Notes on a minibinder for the RNase P protein component

The target is the ribonuclease P protein component from Lentisphaerota, possibly one domain of it. This protein partners with a catalytic RNA that trims precursor tRNAs.

Target sequence: MDKSCSKIGKELLQYGDASKKINCFFRLKSEFDFVKNNSVKHVSKSMIILFADSEKEHLKIGIICGRKFCNKAVVRNRVRRIIKESFRLLWNNIKPAKLLIIPRRGAECLKTQDIQRELISTLKRMNLWKEEQTL

The binder is a 94-residue helical minibinder.

Starting design: QEEELEEELAEEVKELLKEFAEERGLSPEELAILESNIDKFAEFVEKAGEGGEDALDMLDDLLSDIMPEDTEMYIDPDELAEKLIELAKKYKSQ

A model of the two together, with the target as the first chain:
Amino acid sequence: MDKSCSKIGKELLQYGDASKKINCFFRLKSEFDFVKNNSVKHVSKSMIILFADSEKEHLKIGIICGRKFCNKAVVRNRVRRIIKESFRLLWNNIKPAKLLIIPRRGAECLKTQDIQRELISTLKRMNLWKEEQTL
Amino acid sequence: QEEELEEELAEEVKELLKEFAEERGLSPEELAILESNIDKFAEFVEKAGEGGEDALDMLDDLLSDIMPEDTEMYIDPDELAEKLIELAKKYKSQ
Repeated sequence: MDKSCSKIGKELLQYGDASKKINCFFRLKSEFDFVKNNSVKHVSKSMIILFADSEKEHLKIGIICGRKFCNKAVVRNRVRRIIKESFRLLWNNIKPAKLLIIPRRGAECLKTQDIQRELISTLKRMNLWKEEQTL
Repeated sequence: QEEELEEELAEEVKELLKEFAEERGLSPEELAILESNIDKFAEFVEKAGEGGEDALDMLDDLLSDIMPEDTEMYIDPDELAEKLIELAKKYKSQ
């Protein structure tokens, strides 16, 4: 763990250990359904983020990325991948929540860094960003 | 020999699909759709070879084609792809 990373320049973020397997992605259809029916909607340029409180006091994320977003599987899988990667890198900076991420048209043109930047801005507006990291 | 291997493959694919459905909390109707398409998943196993992004794309296309829209949009094929590719390696090494 690199504990010498600077706290200065929040746009130059300390990336978490992306090699960690984080099993905090929704797996059950019921988890998706719960958030769809019990959430507050926040919209950014490239994503809709549905937020619900987490009863387990940890962050859990789902991604909705079906044929309505894009008919091409290569595009859907790429967008899923960059969203997952962005969340893995930011994991320790996000407060507990259930988040459902729905990419909007245009997301297919983005890279992980673009999603990451947009996520940080949006999560700050949602009051879900934490500046202090735990070890 | 080839017929026996194909029957063994189909049965192992069936078991993987049941595990996948349970892990995702799919309905009995959604599981029935998967079981009705075992031959397509077996074909995926035979063609996927060494895996990679092309295999994941093929599986995503298969799932999105057979599953209802309300279900396919939630499915991330990553773990199912990993299991099916492991099965492919097992059968090609025999």

In the starting design, helices 3 and 4 carry much of the contact, with helices 1, 2 and 5 adding to the edges. The target surface is rich in lysine and arginine, and the binder faces it with many acids. Binder Asp60 reaches target Arg76 and Arg80, Glu53 pairs with Arg81, and Glu23 and Glu79 both pair with Arg27. Binder Tyr74 sits among target Lys29, Phe32, Lys36 and Ile64, while Met73 packs against Ile64 and bonds backbone to backbone with Cys65.

Structures and binding changes alike are computed by a structure prediction model; nothing here is measured. Each variant is compared with the best design so far, called the reference.

Variant 1. The swaps are E30Q in helix 2 and I75F in the loop between helices 4 and 5. Within the binder, the E30Q and I75F changes decrease its predicted affinity for the target, and the reference stays. In the reference, Glu30 pairs with target Lys29 and Ile75 only grazes Arg80. The variant has no reliable predicted placement, so its new contacts can't be read. Neutral glutamine can't form the charge pair with lysine, which may contribute.

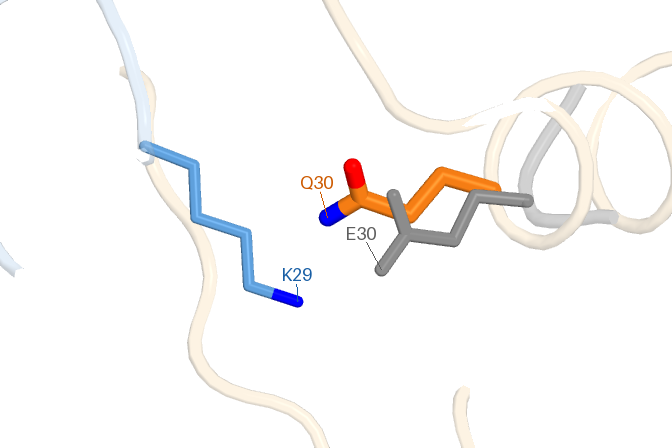
E30Q laid onto the earlier design's pose beside target Lys29, with the old side chain in gray, the new one in orange and the target in blue. Throughout, dashed lines are the polar contacts of just the one model drawn; the text goes by what most predictions agree on, which may be fewer bonds.

Variant 2. The swaps are G25Y, in the loop between helices 1 and 2, and I75W. Flagging G25Y with I75W: probably much looser than the reference, which is kept. Gly25 lies lightly against target Leu28, and Ile75 against Arg80. Both replacements are far bulkier, and the likely trouble is finding room for them, though the model settles on no dependable pose that would show it.

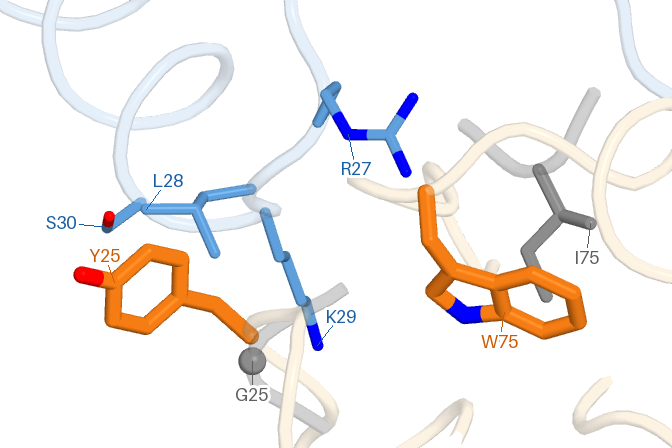
G25Y and I75W laid onto the earlier design's pose, with target Arg27, Leu28, Lys29 and Ser30.

Variant 3. The swaps are D57Q and S64D, both in helix 3. Flag on D57Q with S64D: possible affinity loss, of moderate size, so neither is carried forward. Asp57 packs on target Ala73 and Val74 and hydrogen-bonds to Asn77; Ser64 packs on Arg67 and hydrogen-bonds to Arg76. Without a trustworthy pose for the variant, the contacts can't say which swap matters or why.

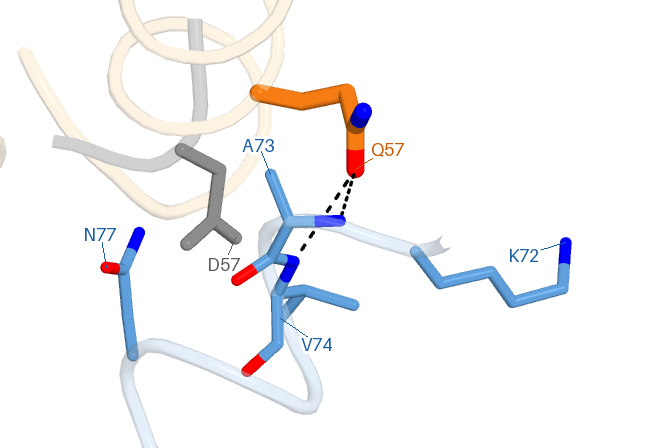
D57Q in helix 3, with target Lys72, Ala73, Val74 and Asn77.

Variant 4. The swaps are R24Q, at the end of helix 1, and S64D again. Once R24Q and S64D are made, the binder is predicted to grip the target far more loosely than the reference does, and the reference stands. Arg24 packs along target Arg27 despite the matching charge, and its backbone bonds to that of Lys29. Asp64 might be expected to suit the nearby arginines, yet it sits in a second losing pair. The new placement is again too uncertain to explain the result.

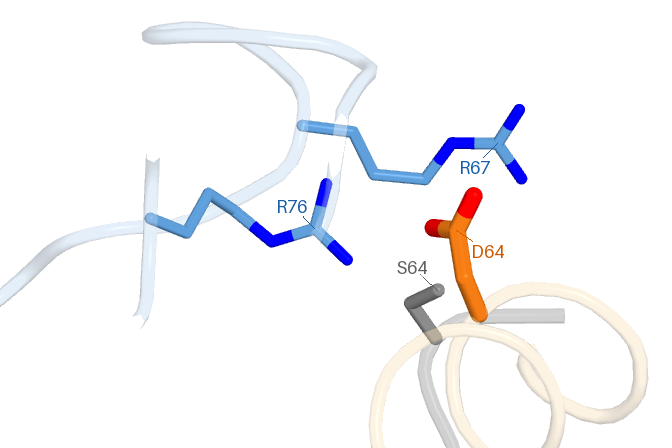
S64D laid onto the earlier design's pose, with target Arg67 and Arg76.

Variant 5. The swaps are E53G and D60G, both in helix 3. Within the binder, the E53G and D60G changes greatly increase its predicted affinity for the target, and both are carried forward. On paper they cost a lot: Glu53 loses its salt bridge with target Arg81, and Asp60 loses its pairs with Arg76 and Arg80, leaving Gly60 just touching Ala73 and Asn77. Elsewhere, Glu72 now pairs with Arg76, Glu69 packs on Arg67, and the backbone of Met73 bonds to Arg80. These gains may offset the losses, but the contacts don't fully explain so large a change, nor which glycine is responsible.

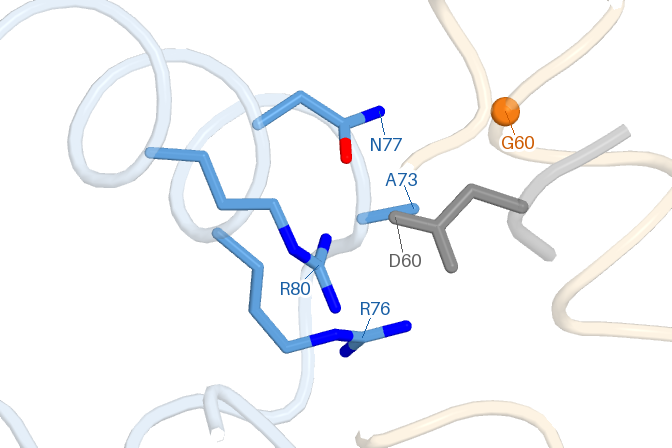
D60G in helix 3, with target Ala73, Arg76, Asn77 and Arg80.

Variant 6. The swaps are E72T in helix 4 and D78E in helix 5. Flagging E72T with D78E: probably much looser than the reference, which stays. Thr72 gives up the salt bridge with target Arg76 and only brushes Arg80, while Glu78 keeps the pair with Arg81 that Asp78 made. The likely cost is the lost charge at 72, since threonine is short and neutral.

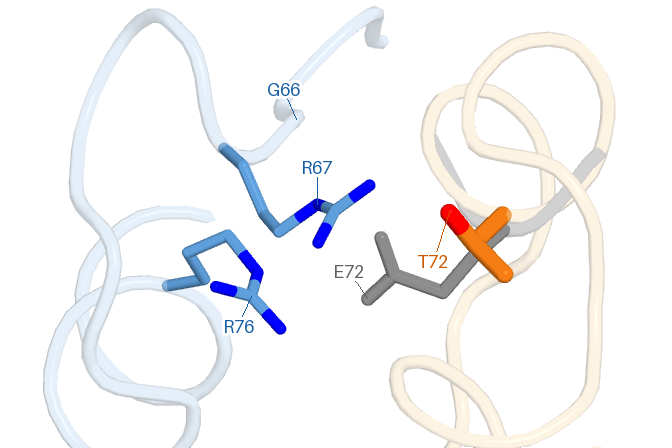
E72T in helix 4, with target Gly66, Arg67 and Arg76.

Variant 7. The swaps are E72L and I75F. Flag on E72L with I75F: possible affinity loss, and a large one; the reference is unchanged. Leu72 packs on target Arg67 but can't replace the salt bridge with Arg76. At 75, the backbone hydrogen bond to Arg80 is gone and Phe75 makes only slight contact there. A greasy side chain probably suits this arginine-rich patch less well than an acid does.

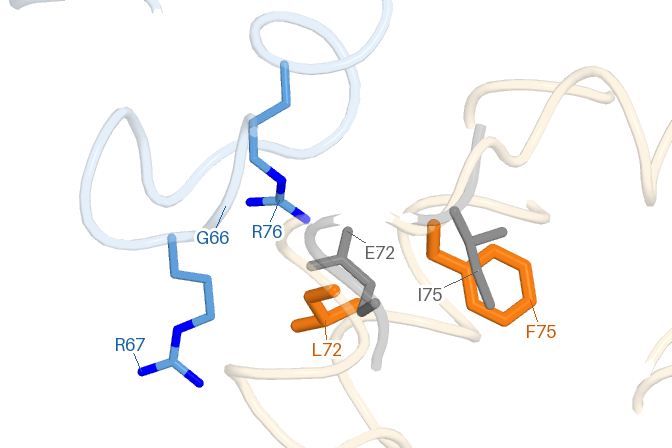
E72L and I75F, with target Gly66, Arg67 and Arg76.

Variant 8. The swaps are R24E and D57M. Once R24E and D57M are made, the binder is predicted to grip the target far more loosely than the reference does, so neither is kept. Arg24 packs on target Arg27, and Asp57 packs on Val74. By charge alone, Glu24 should suit Arg27 better than arginine does, and methionine could pack on valine. The prediction goes against both expectations, and with no firm pose the reason stays open.

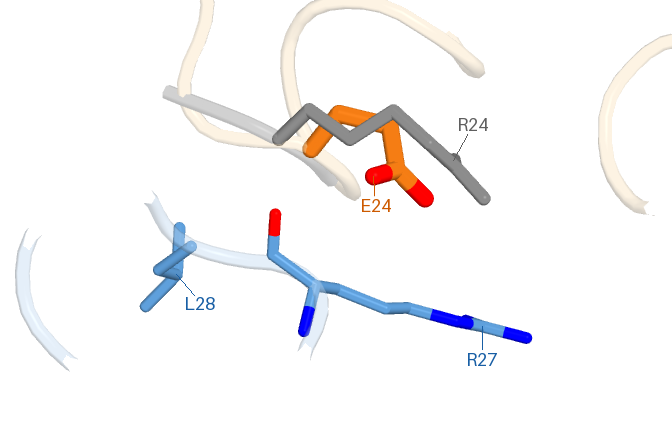
R24E laid onto the earlier design's pose, with target Arg27 and Leu28.

Variant 9. The swaps are S64E in helix 3 and D70A in helix 4. Within the binder, the S64E and D70A changes strongly decrease its predicted affinity for the target, and the reference stays. Ser64 bonds to target Arg67 through its backbone and also to Arg76; Glu64 only packs on Arg67. Asp70 was barely in contact with Lys29, and Ala70 has no steady contact. The whole pose moves, and Glu72 loses its pair with Arg76. Glutamate's greater size may be what disturbs the fit at 64.

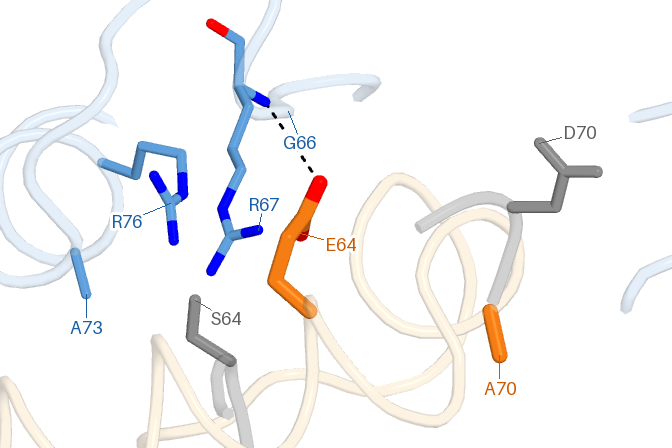
S64E and D70A, with target Gly66, Arg67, Ala73 and Arg76.

Variant 10. The swaps are D61E in helix 3 and D78E. Flagging D61E with D78E: probably looser than the reference, though not drastically, and the reference is retained. Glu61 improves on Asp61's faint contact, packing on target Ala73 and bonding to its backbone. Glu78, however, loses the salt bridge with Arg81. That lost charge pair may outweigh the gain at 61.

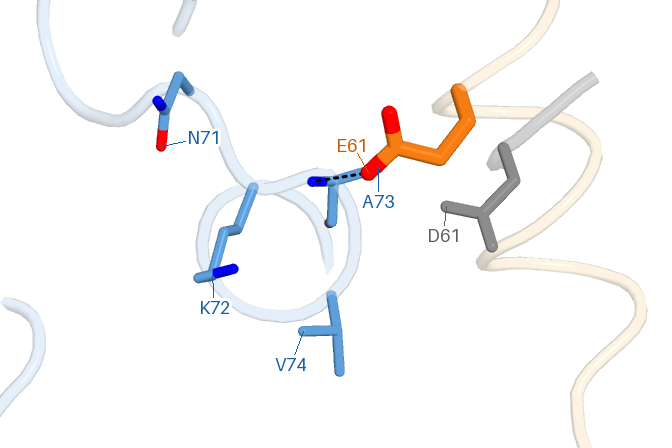
D61E in helix 3, with target Asn71, Lys72, Ala73 and Val74.

Variant 11. The swaps are I75A and K83R, the latter in helix 5. Flag on I75A with K83R: possible affinity loss, again large, so the reference holds. Ala75 loses all steady contact, including the backbone bond to target Arg80, and the backbone bonds of Met73 to Cys65 and Arg80 go too. Lys83 touched nothing steadily, whereas Arg83 comes close to Arg27, where the like charges probably repel.

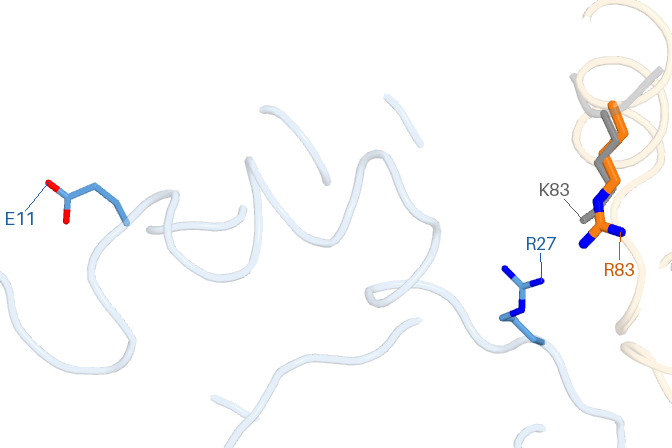
K83R in helix 5, with target Glu11 and Arg27.

Variant 12. The swaps are E23L in helix 1 and D76V in the loop before helix 5. Once E23L and D76V are made, the binder is predicted to grip the target far more loosely than the reference does, and the reference stands. Glu23 pairs with target Arg27; Asp76 pairs with Lys84 and packs on Arg80. The new pose is unreliable, but leucine and valine carry no charge, so neither can keep its salt bridge.

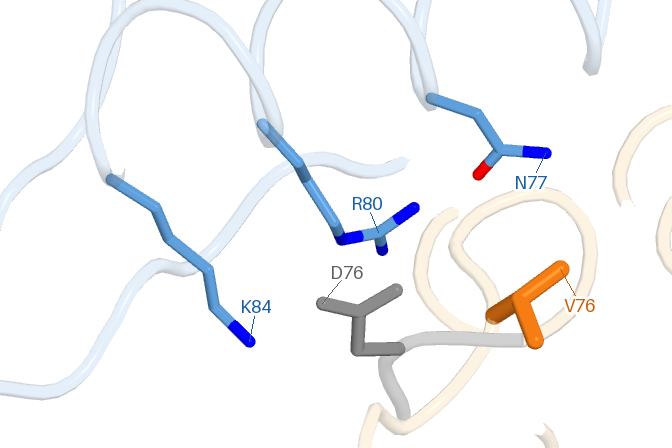
D76V laid onto the earlier design's pose, with target Asn77, Arg80 and Lys84.

Variant 13. The swaps are R24A and E79V, the latter in helix 5. Within the binder, the R24A and E79V changes strongly decrease its predicted affinity for the target; neither is carried forward. Ala24 drops the packing on target Arg27 but has a backbone bond with Lys29. Val79 loses the salt bridge with Lys84, which an uncharged side chain can't make. Contacts by Glu69, Met73 and Pro77 are lost as well.

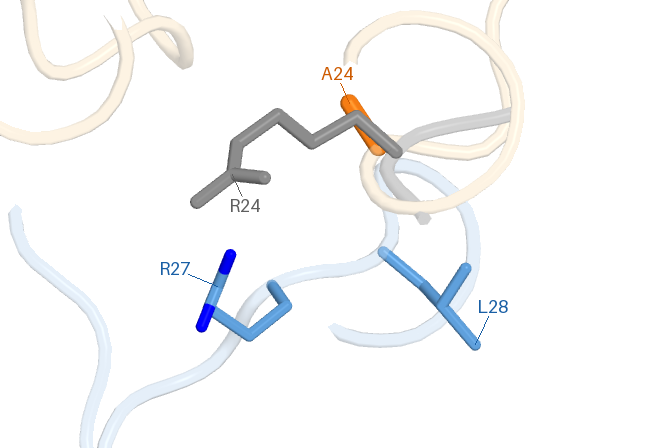
R24A at the end of helix 1, with target Arg27 and Leu28.

Variant 14. The swaps are D61E, seen before, and M73Q in helix 4. Flagging D61E with M73Q: probably much tighter than the reference, and both are carried forward. The contacts barely change. Glu61, like Asp61, only skims target Ala73 and Val74. Gln73 packs on Ile64 and keeps the backbone bonds to Cys65 and Arg80, just as Met73 did. The contacts therefore don't explain the gain, and the two swaps can't be separated.

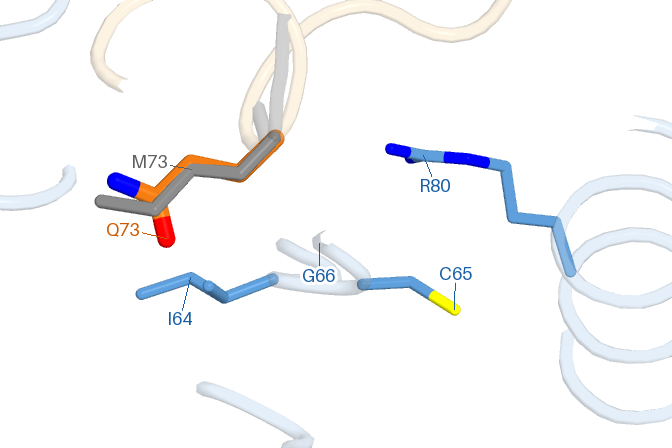
M73Q in helix 4, with target Ile64, Cys65, Gly66 and Arg80.

Variant 15. The swaps are Y74F in helix 4 and D76N. Flag on Y74F with D76N: possible affinity loss, a large one, and the reference remains. Phe74 still packs on target Lys29 and Phe32 but loses Ile64 and the hydrogen bond to Lys36. Asn76 still packs on Arg80 but no longer pairs with Lys84. Both swaps remove polar groups that were in use, tyrosine's hydroxyl and aspartate's charge, which probably explains part of the loss.

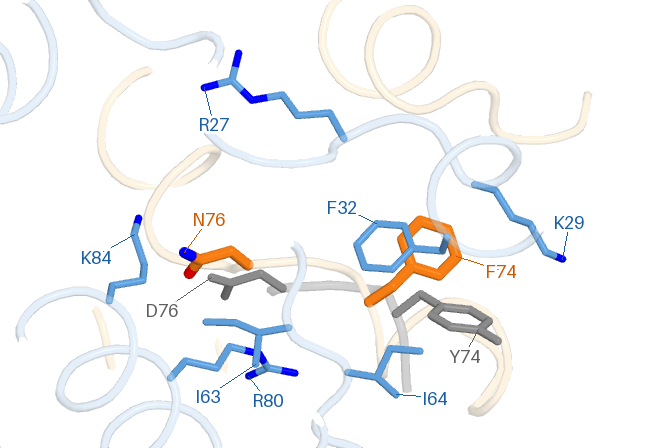
Y74F and D76N, with target Arg27, Lys29, Phe32, Ile63, Ile64, Arg80 and Lys84.

Variant 16. The swaps are E61R and P77A, the latter at the start of helix 5. Once E61R and P77A are made, the binder is predicted to grip the target more loosely than the reference does, by a moderate margin, so the reference stays. Arg61 packs better on target Val74 than Glu61 did, while the smaller Ala77 has only slight contact with Asn77. Adding positive charge against so basic a surface is probably unhelpful.

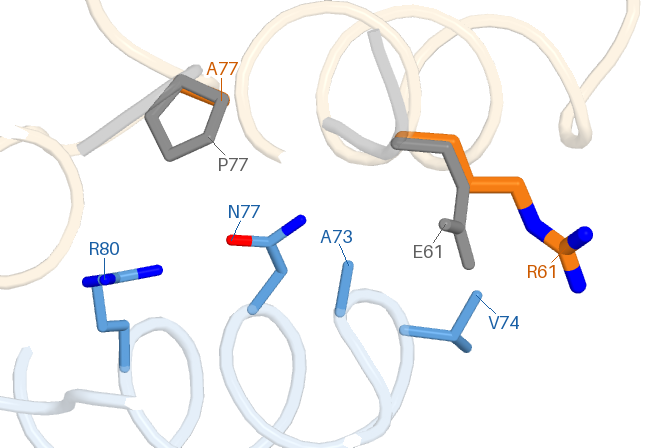
E61R and P77A, with target Ala73, Val74, Asn77 and Arg80.

Variant 17. The swaps are R24W and P77Q. Within the binder, the R24W and P77Q changes strongly decrease its predicted affinity for the target, and the reference is kept. Locally little is lost: Trp24 still packs on target Arg27, and Gln77 adds a hydrogen bond to Asn77. The damage shows in helix 4, where Gln73 loses its backbone bond to Arg80 and Tyr74 its bond to Lys36. The contacts don't show how the swaps cause this.

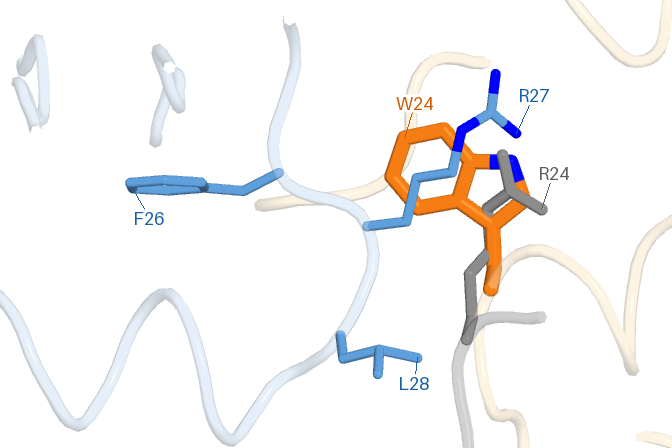
R24W at the end of helix 1, with target Phe26, Arg27 and Leu28.

The best design overall is the reference set by variant 14, which carries E53G, D60G, D61E and M73Q. It is predicted to bind far more tightly than the starting design.

Final design: QEEELEEELAEEVKELLKEFAEERGLSPEELAILESNIDKFAEFVEKAGEGGGDALDMLGELLSDIMPEDTEQYIDPDELAEKLIELAKKYKSQ

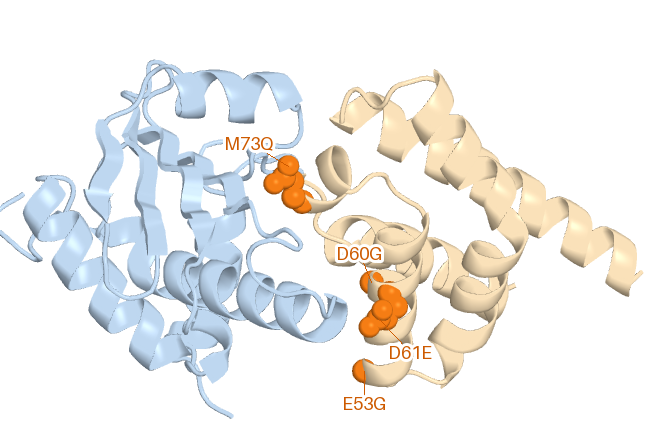
The whole final complex, with the target in pale blue, the binder in pale orange and the side chains that differ from the start as orange spheres.

What this target wants from a binder

Every swap was tried alongside another, so these are leanings, not proofs. The predictions favor acids placed to meet the target's basic residues: Glu72 for Arg76, Asp76 for Lys84, Asp78 for Arg81 and Glu79 for Lys84. Neutral replacements at 72, 76 and 79 all sit in losing variants, as does the longer acid at 78. More acid is not always better, though: the pair of glycines at 53 and 60 is favored despite the salt bridges it removes, and Ser64 is favored over either acid.

Position 74 favors tyrosine, which offers an aromatic face to Lys29 and Phe32 and a hydroxyl for Lys36. Position 73 accepts glutamine, with its backbone still bonded to Cys65 and Arg80. Ile75 is best left alone, since larger and smaller side chains both appear only in losing variants. The same holds for Arg24, whose four replacements all lose for reasons the contacts leave unclear, and for Pro77 against Asn77. At 61, glutamate appears in both a winning and a losing pair, so its own value is open. The things to avoid are added positive charge near Arg27 or Val74, and neutral side chains where an acid already holds a lysine or arginine.